Interviewer: Which surface of the target, a STAS/SEC14 domain-containing protein from Cytophagales, does this minibinder cover?

The target sequence, possibly one domain, is: MDNLYFDSLTLFHDPALRLLYHRWRGTYNSHLFQPAVRHIQSLLEQRNVEYWIVDLNGLPNLGLEDQFWISAEVLPQVAQLPHLRQLALVLSSNVYNQLAAESILHLGNRHLQFEVQFFSDTASAFDWLINPTLESATPAQLLAEQASLRPVA

The starting binder is: MSLTARARRRPTPDPDIVTVDLTATVGENDYSGTITFDADEPYTETLRSADGNEIFLYLRRDYALIETADGDPAFFRIE

Predicted starting complex, target first:
Amino acid sequence: MDNLYFDSLTLFHDPALRLLYHRWRGTYNSHLFQPAVRHIQSLLEQRNVEYWIVDLNGLPNLGLEDQFWISAEVLPQVAQLPHLRQLALVLSSNVYNQLAAESILHLGNRHLQFEVQFFSDTASAFDWLINPTLESATPAQLLAEQASLRPVA
Amino acid sequence: MSLTARARRRPTPDPDIVTVDLTATVGENDYSGTITFDADEPYTETLRSADGNEIFLYLRRDYALIETADGDPAFFRIE
Repeated sequence: MDNLYFDSLTLFHDPALRLLYHRWRGTYNSHLFQPAVRHIQSLLEQRNVEYWIVDLNGLPNLGLEDQFWISAEVLPQVAQLPHLRQLALVLSSNVYNQLAAESILHLGNRHLQFEVQFFSDTASAFDWLINPTLESATPAQLLAEQASLRPVA
Repeated sequence: MSLTARARRRPTPDPDIVTVDLTATVGENDYSGTITFDADEPYTETLRSADGNEIFLYLRRDYALIETADGDPAFFRIE
């Protein structure tokens, strides 16, 4: 397979930690982005990944077609994977992609078998993964349109 | 980019104190240090190569995170 996207995709995979981390750092192009997402999906399917970190820093605004594609095709296939335990999303200052990620997860959360949590940085996400008994509410409740994820003051 | 890192624990008499020997190679840059920290608190430090390039360490009792200046991470267990 021609990996034209690899200059735009940062990956870290450790089978001993059962961890996969990725971040997109290139410009937005669906011809590069979709194959990169499929590569990530294949790693989740073929490796024993229990802990998944998606770093949204540097991600340009995703077009609506790619948002629908992830929610309708990618996420339901990933949700069937039996080994995933936790998904940590590292937020960026780009509110658009935070809202896109929340929308994608909301549309697909009826099938998720893993916990989902948002973090401000990679170190906090890693802390949650290595100390899972300290996690907050269940991922399904966090994603099920709870507008109070950010309590007022 | 290639990143190889290892943190090896030295025995200490105080179980609340961790001392690690850390080595890392990022591309062609080498980093090393002996770091002592309180195991019950998050610990951060910067290491520099001979050429002045930096990596950032985040240490916990049994685990380490290294980030390059470009934000590339590596995650591993302290041995």

Designer: It covers a largely hydrophobic patch of strands, loops and helix, including the target's Phe12, Leu19, Tyr21 and Phe126, bordered by charged Arg23, Arg25 and Asp127. All structures and outcomes here are computed, with no experiment to confirm them.

Interviewer: Each round alters the running best, initially the starting binder. Describe how tyrosine 63 to phenylalanine with alanine 64 to glutamate affects binding.

Designer: Predicted binding is far weaker, with no reliable pose. Tyr63 originally rests against the target's Leu17, Phe126 and Ile130, while Ala64 grazes Phe126. Either the lost hydroxyl or the added charge could be responsible.

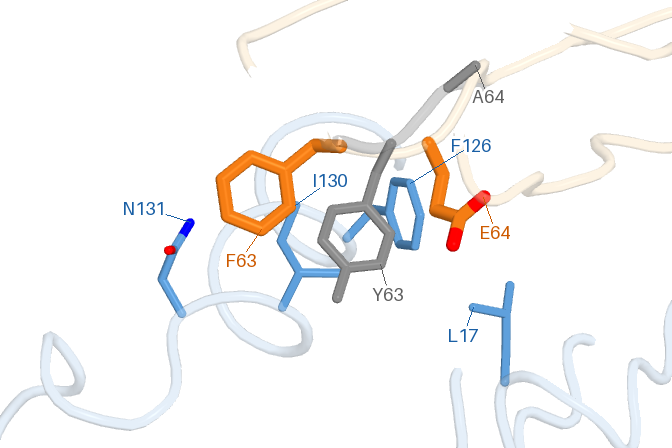
Tyrosine 63 to phenylalanine and alanine 64 to glutamate, overlaid on the earlier pose near Leu17, Phe126 and Ile130, with old side chains gray, new ones orange and target residues blue. In every panel, a dashed line is a polar contact in that particular model; only those that persist from model to model count as bonds in the text.

Interviewer: Does arginine 77 to leucine damage binding?

Designer: It doesn't; predicted binding holds steady. Leucine reaches the target's Leu17, where arginine had no lasting contact, but binder Asp70 loses a backbone hydrogen bond to target Arg23. These may cancel, and Arg77 stays.

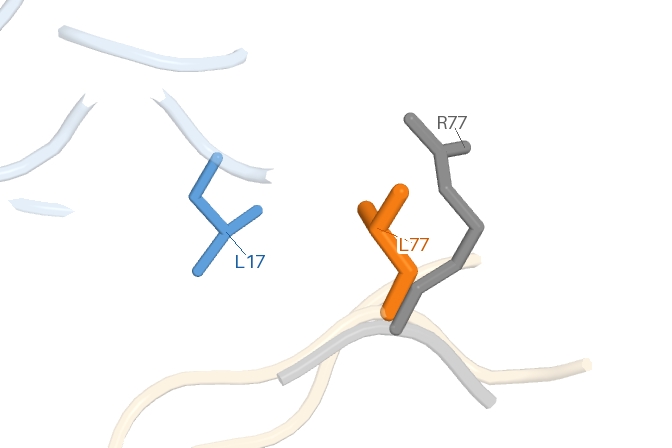
Arginine 77 to leucine, beside target Leu17.

Interviewer: Suppose we change glutamate 67 to arginine. Is that a poorer binder?

Designer: Yes, a far poorer one is predicted. Glutamate brushes the target's Thr122, and arginine makes no stable contact. So small a loss hardly explains the drop.

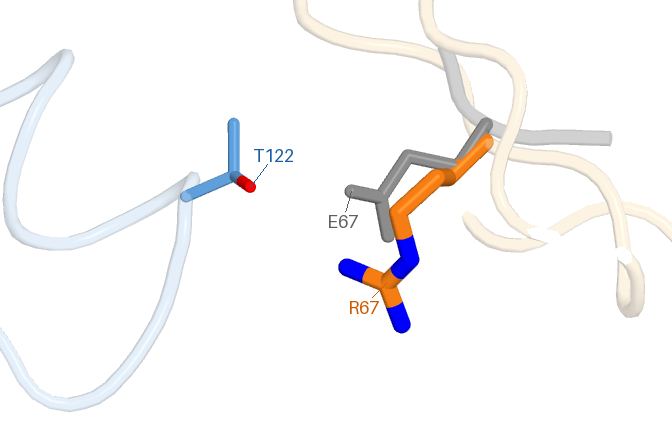
Glutamate 67 to arginine, near target Thr122.

Interviewer: Does tyrosine 58 to leucine weaken or strengthen the association?

Designer: It weakens it in the prediction. Both side chains lie against Ala123 on the target's helix, but a flat ring may cover that surface better than branched leucine.

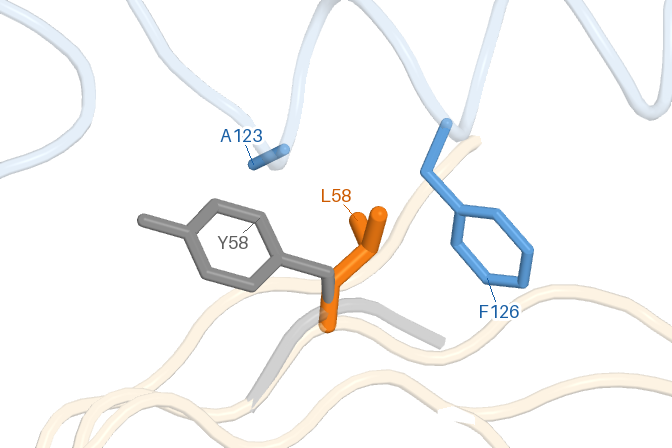
Tyrosine 58 to leucine near target Ala123 and Phe126, with the old binder overlaid on the new pose.

Interviewer: Briefly, tyrosine 63 to phenylalanine plus phenylalanine 75 to asparagine?

Designer: They severely impair predicted binding, leaving the pose uncertain. Phe75 normally nestles among the target's Phe12, Leu19, Tyr21, Ile53, Thr122 and Phe126. Small, polar asparagine should suit that pocket poorly, though the replacement at 63 may contribute.

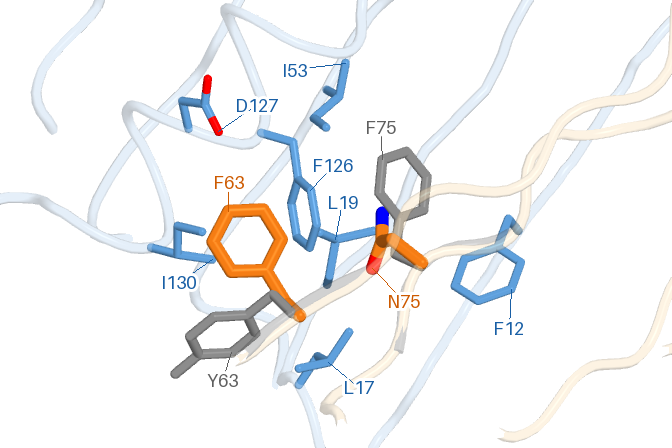
Phenylalanine 75 to asparagine and tyrosine 63 to phenylalanine, overlaid on the earlier pose near target Phe12, Leu19 and Phe126.

Interviewer: How does the phenylalanine 76 to tyrosine variant bind, compared with the running best?

Designer: Far more weakly, by prediction, and without a dependable pose. Phe76 only skims the target's Leu17, so contacts offer little explanation. Perhaps the hydroxyl disturbs the binder's own packing.

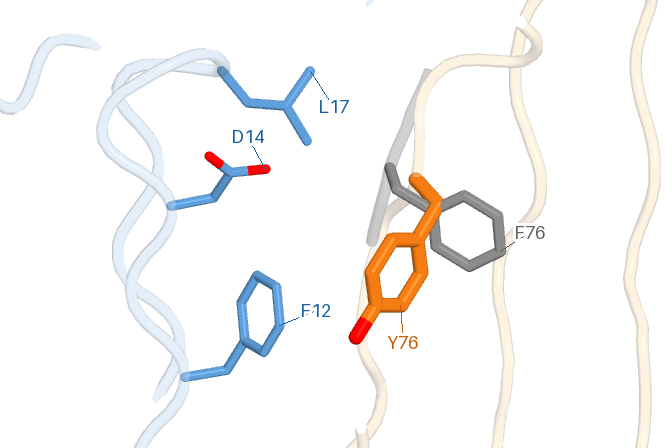
Phenylalanine 76 to tyrosine, overlaid on the earlier pose near target Phe12, Asp14 and Leu17.

Interviewer: Assess whether leucine 65 to lysine with phenylalanine 75 to lysine harms binding.

Designer: It does; modelled binding suffers badly, and no convincing pose emerges. Leu65 normally covers the target's Thr122, Ala123 and Phe126, adjoining Phe75's pocket. Burying charge at either position is probably costly.

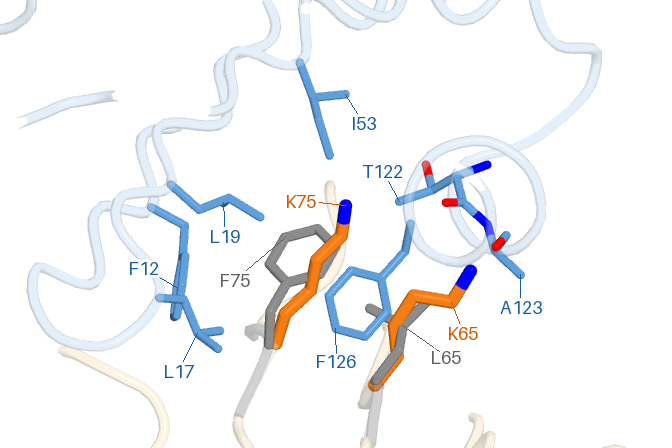
Leucine 65 to lysine and phenylalanine 75 to lysine, overlaid on the earlier pose near target Phe12, Thr122 and Phe126.

Interviewer: Would aspartate 72 to glutamate make a poorer binder?

Designer: Yes, the prediction is poorer. Aspartate forms salt bridges with the target's Arg23 and Arg25, while glutamate keeps only Arg25. Binder Asp70 also loses its backbone bond to Arg23, although binder Tyr58 gains a hydrogen bond to target Asp127. The shorter acid seems to position its charge better.

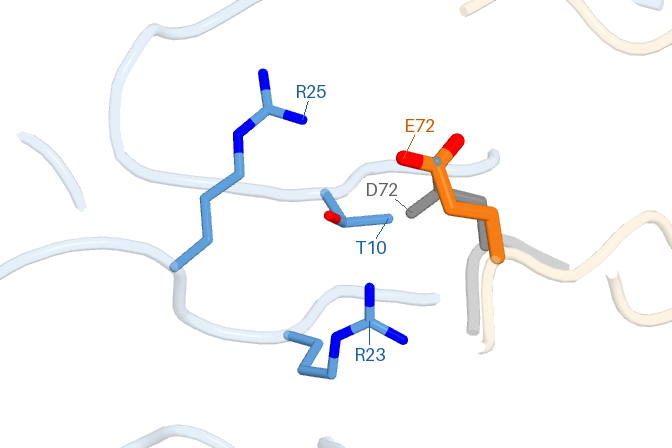
Aspartate 72 to glutamate, with target Thr10, Arg23 and Arg25.

Interviewer: Do tyrosine 58 to valine and glycine 71 to phenylalanine strengthen or weaken the association?

Designer: They greatly weaken the predicted association, and the pose is unresolved. Valine may cover the target's Ala123 poorly, or phenylalanine may crowd the spot where Gly71 skirts target Tyr21, Arg23 and Arg25.

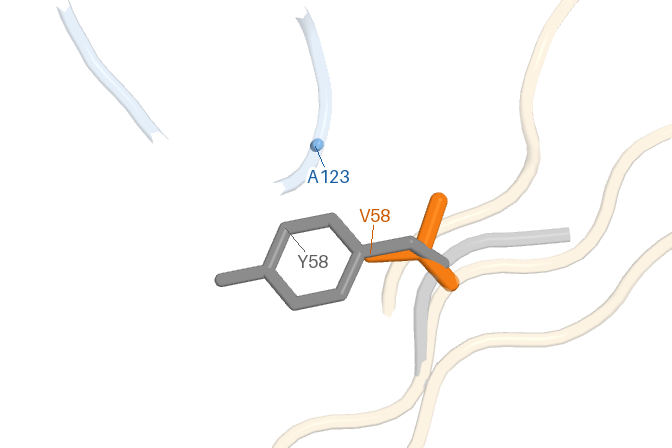
Tyrosine 58 to valine, overlaid on the earlier pose beside target Ala123.

Interviewer: And aspartate 70 to arginine with phenylalanine 75 to alanine?

Designer: Computed binding falls sharply, with no trustworthy pose. Asp70, in a loop, bonds through its backbone to the target's Arg23 and Arg25. Another arginine might repel them, while alanine would leave the hydrophobic pocket mostly empty.

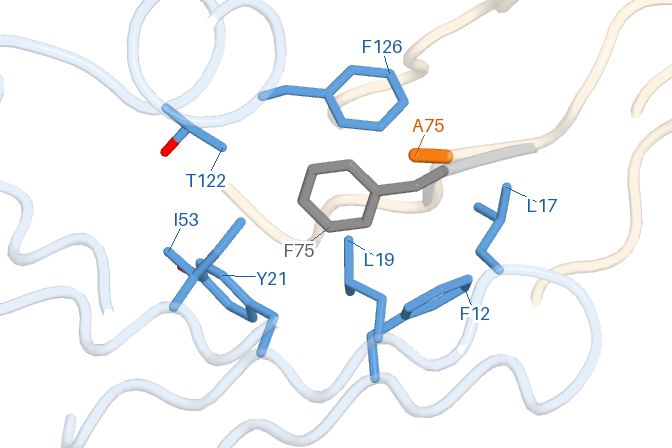
Phenylalanine 75 to alanine, overlaid on the earlier pose among target Phe12, Leu19, Tyr21 and Phe126.

Interviewer: Describe binding with arginine 60 to histidine and phenylalanine 75 to valine.

Designer: It is expected to be much weaker, and the placement is uncertain. Mostly neutral histidine is unlikely to keep Arg60's salt bridge to the target's Asp127, and valine, though hydrophobic, probably underfills the pocket.

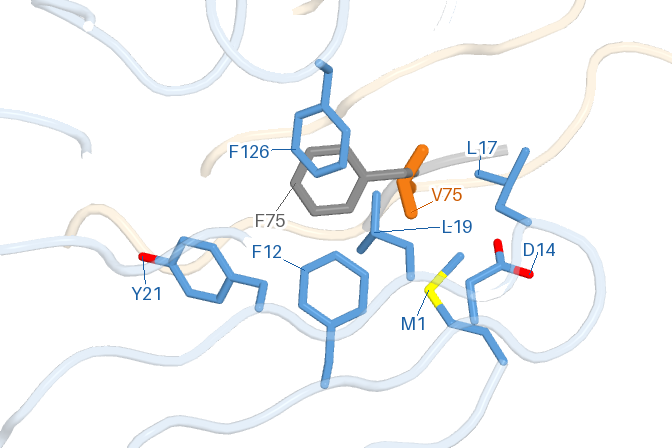
Phenylalanine 75 to valine, with target Phe12, Leu19, Tyr21 and Phe126.

Interviewer: Do leucine 65 to tyrosine and glutamate 67 to tyrosine damage binding?

Designer: They do, heavily, in the model. Tyr65 retains leucine's partners, the target's Thr122, Ala123 and Phe126, but Tyr67 drifts from Thr122 and binder Ala74 leaves target Phe12. The added bulk may shift the binder's sheet.

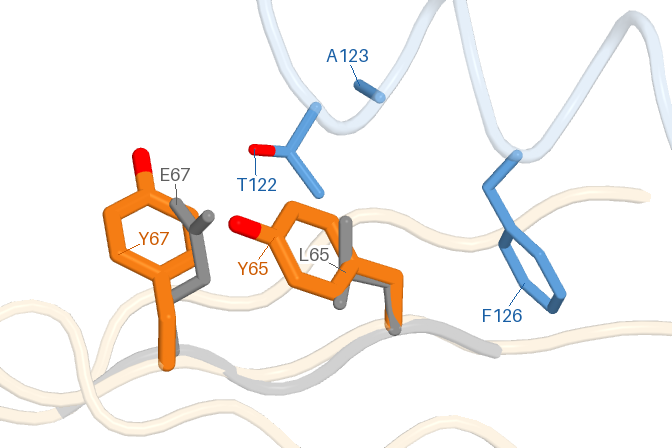
Leucine 65 to tyrosine and glutamate 67 to tyrosine, by target Thr122, Ala123 and Phe126.

Interviewer: Suppose we change arginine 60 to lysine. Does the binder become poorer?

Designer: No, it is predicted to be better, and becomes the running best. Lysine preserves the salt bridge to the target's Asp127, while binder Tyr58 gains packing against target Phe126 and a hydrogen bond to Asp127. The slimmer side chain may let that ring settle closer.

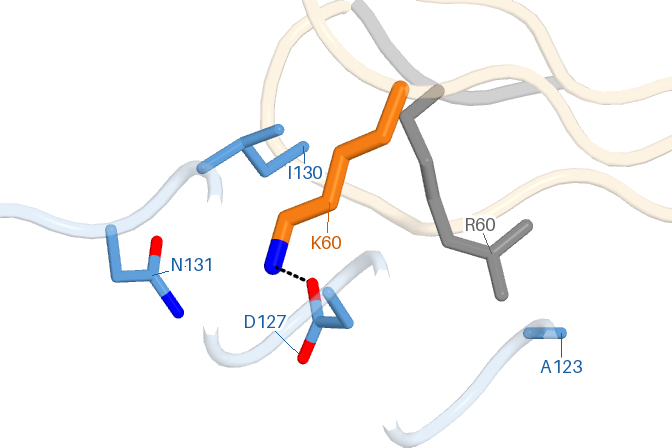
Arginine 60 to lysine, near target Ala123, Asp127 and Ile130.

Interviewer: Do alanine 64 to leucine and aspartate 72 to isoleucine weaken or strengthen the association?

Designer: They weaken it greatly, by prediction. Leu64, like alanine, only grazes the target's Phe126, and binder Tyr58 slips off that ring. Ile72 merely brushes target Thr10 and Arg23, so losing both salt bridges is a plausible cause.

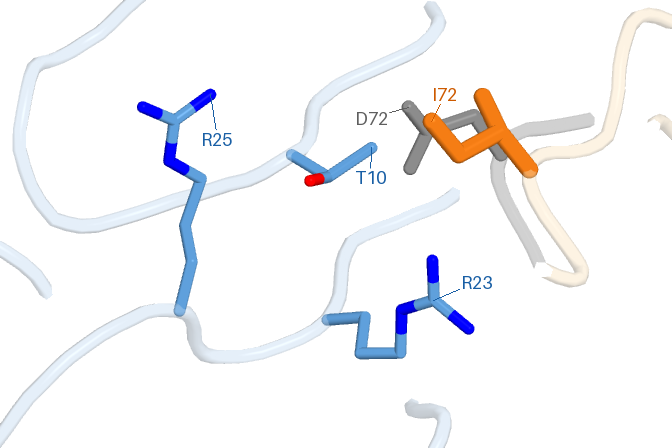
Aspartate 72 to isoleucine, with target Thr10, Arg23 and Arg25.

Interviewer: Briefly, glycine 71 to methionine plus proline 73 to arginine?

Designer: They strongly impair modelled binding, leaving no clear pose. Gly71 lightly touches the target's Tyr21 and Arg23, and Pro73 sits against Tyr21. Long side chains may not fit this close approach.

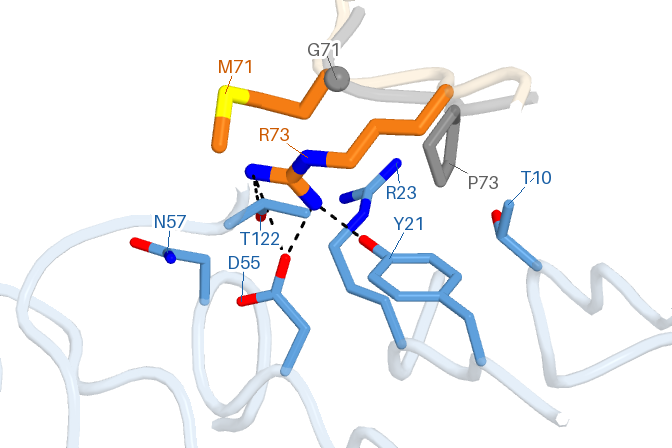
Glycine 71 to methionine and proline 73 to arginine, near target Tyr21 and Arg23.

Interviewer: How does the binder fare with arginine 61 to alanine and phenylalanine 75 to tyrosine?

Designer: Predicted binding is far weaker, without a credible pose. Arg61, in a loop, makes only glancing contact with the target's Ile130 and Asn131. That casts suspicion on burying tyrosine's hydroxyl in the pocket, though this round can't separate the two.

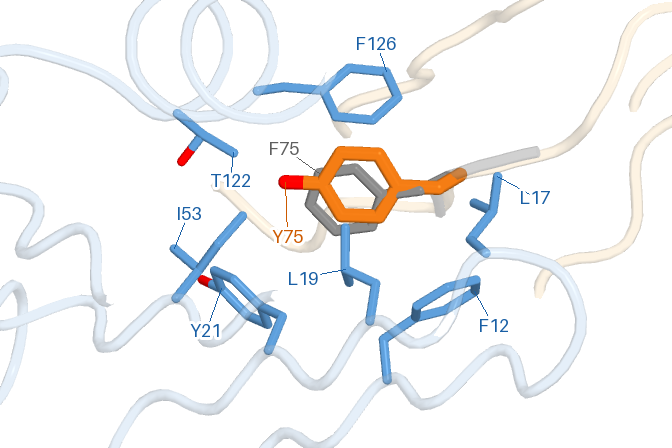
Phenylalanine 75 to tyrosine, overlaid on the earlier pose among target Phe12, Leu19, Tyr21 and Ile53.

Interviewer: Assess whether tyrosine 58 to phenylalanine with leucine 65 to methionine harms binding.

Designer: It doesn't; predicted binding improves, and both join Lys60 in the running best. Phe58 gives up the hydrogen bond but still lies on the target's Ala123, Phe126 and Asp127, while Met65 keeps leucine's partners. Binder Phe56 now meets target Ala123, binder Lys60 reaches target Ile130, and binder Glu67 hydrogen bonds to target Thr122. The pair seems to seat the helix more snugly, but neither can be credited alone.

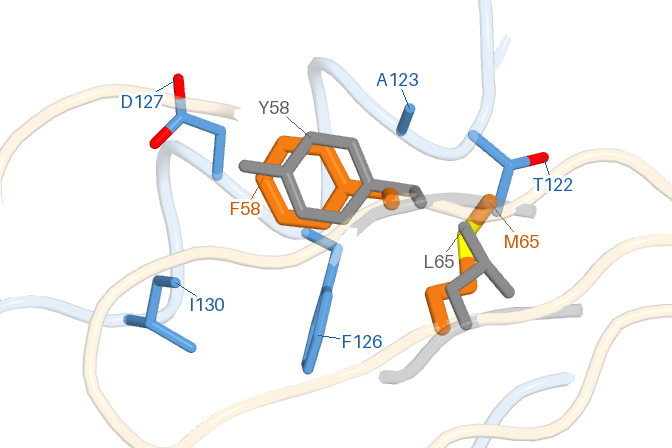
Tyrosine 58 to phenylalanine and leucine 65 to methionine, against target Thr122, Ala123, Phe126 and Asp127.

Interviewer: Would proline 73 to tyrosine make a poorer binder?

Designer: Yes, far poorer in the prediction. Tyrosine keeps contact with the target's Tyr21 and adds packing and a hydrogen bond at Thr122, yet the contacts just gained by binder Phe56, Lys60 and Glu67 vanish. The larger ring may lever the binder away.

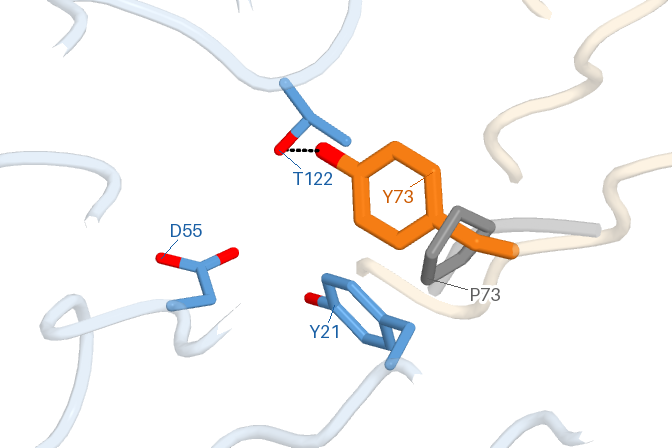
Proline 73 to tyrosine, with target Tyr21, Asp55 and Thr122.

Interviewer: Do aspartate 30 to arginine and glutamate 67 to glutamine weaken or strengthen the association?

Designer: Neither; predicted binding is about the same, so they aren't kept. Position 30 makes no consistent target contact either way. Glutamine preserves the hydrogen bond to target Thr122, suggesting that bond needs no charge.

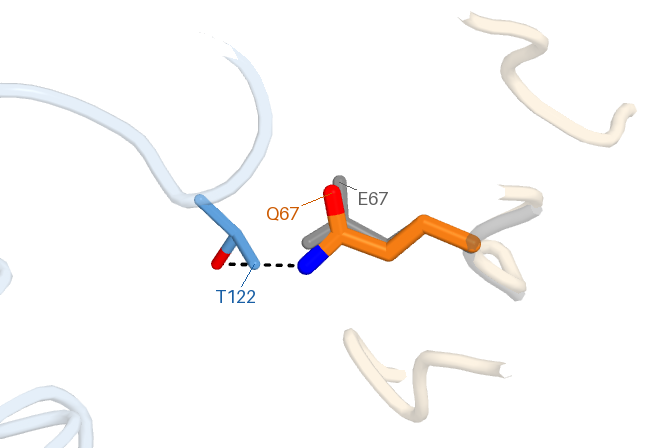
Glutamate 67 to glutamine, beside target Thr122.

Interviewer: Which design comes out best overall?

Designer: The one carrying Phe58, Lys60 and Met65, predicted to bind far better than the start, with a confidently modelled interface.

Its sequence is: MSLTARARRRPTPDPDIVTVDLTATVGENDYSGTITFDADEPYTETLRSADGNEIFLFLKRDYAMIETADGDPAFFRIE

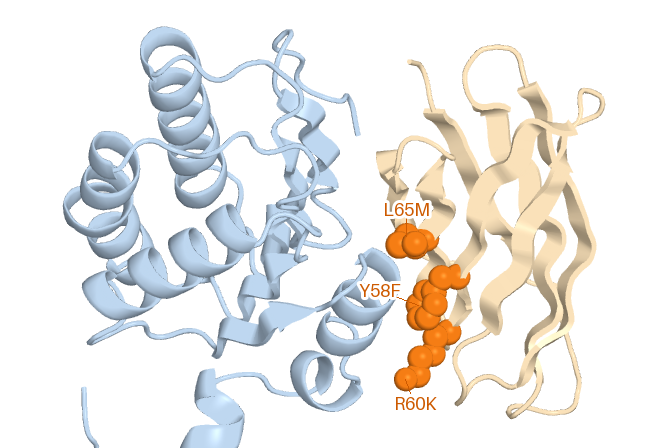
The final complex, with the target pale blue, the binder pale orange and side chains that differ from the start as orange spheres.

Interviewer: What does this target want from a binder?

Designer: The predictions favor a hydrophobic center, with binder Phe75 in the pocket and Phe58, Tyr63 and Met65 around the target's Phe126. At the edges, they favor lysine at 60 for target Asp127, short aspartate at 72 for target Arg23 and Arg25, and glutamate or glutamine at 67 for target Thr122. Compact Gly71 and Pro73 appear to suit the close approach to the target's strands.

They disfavor leucine at 58, arginine at 67, glutamate at 72, tyrosine at 73 or 76, and probably charge in the center. Every variant lacking Phe75 fares far worse, although each carries a second replacement.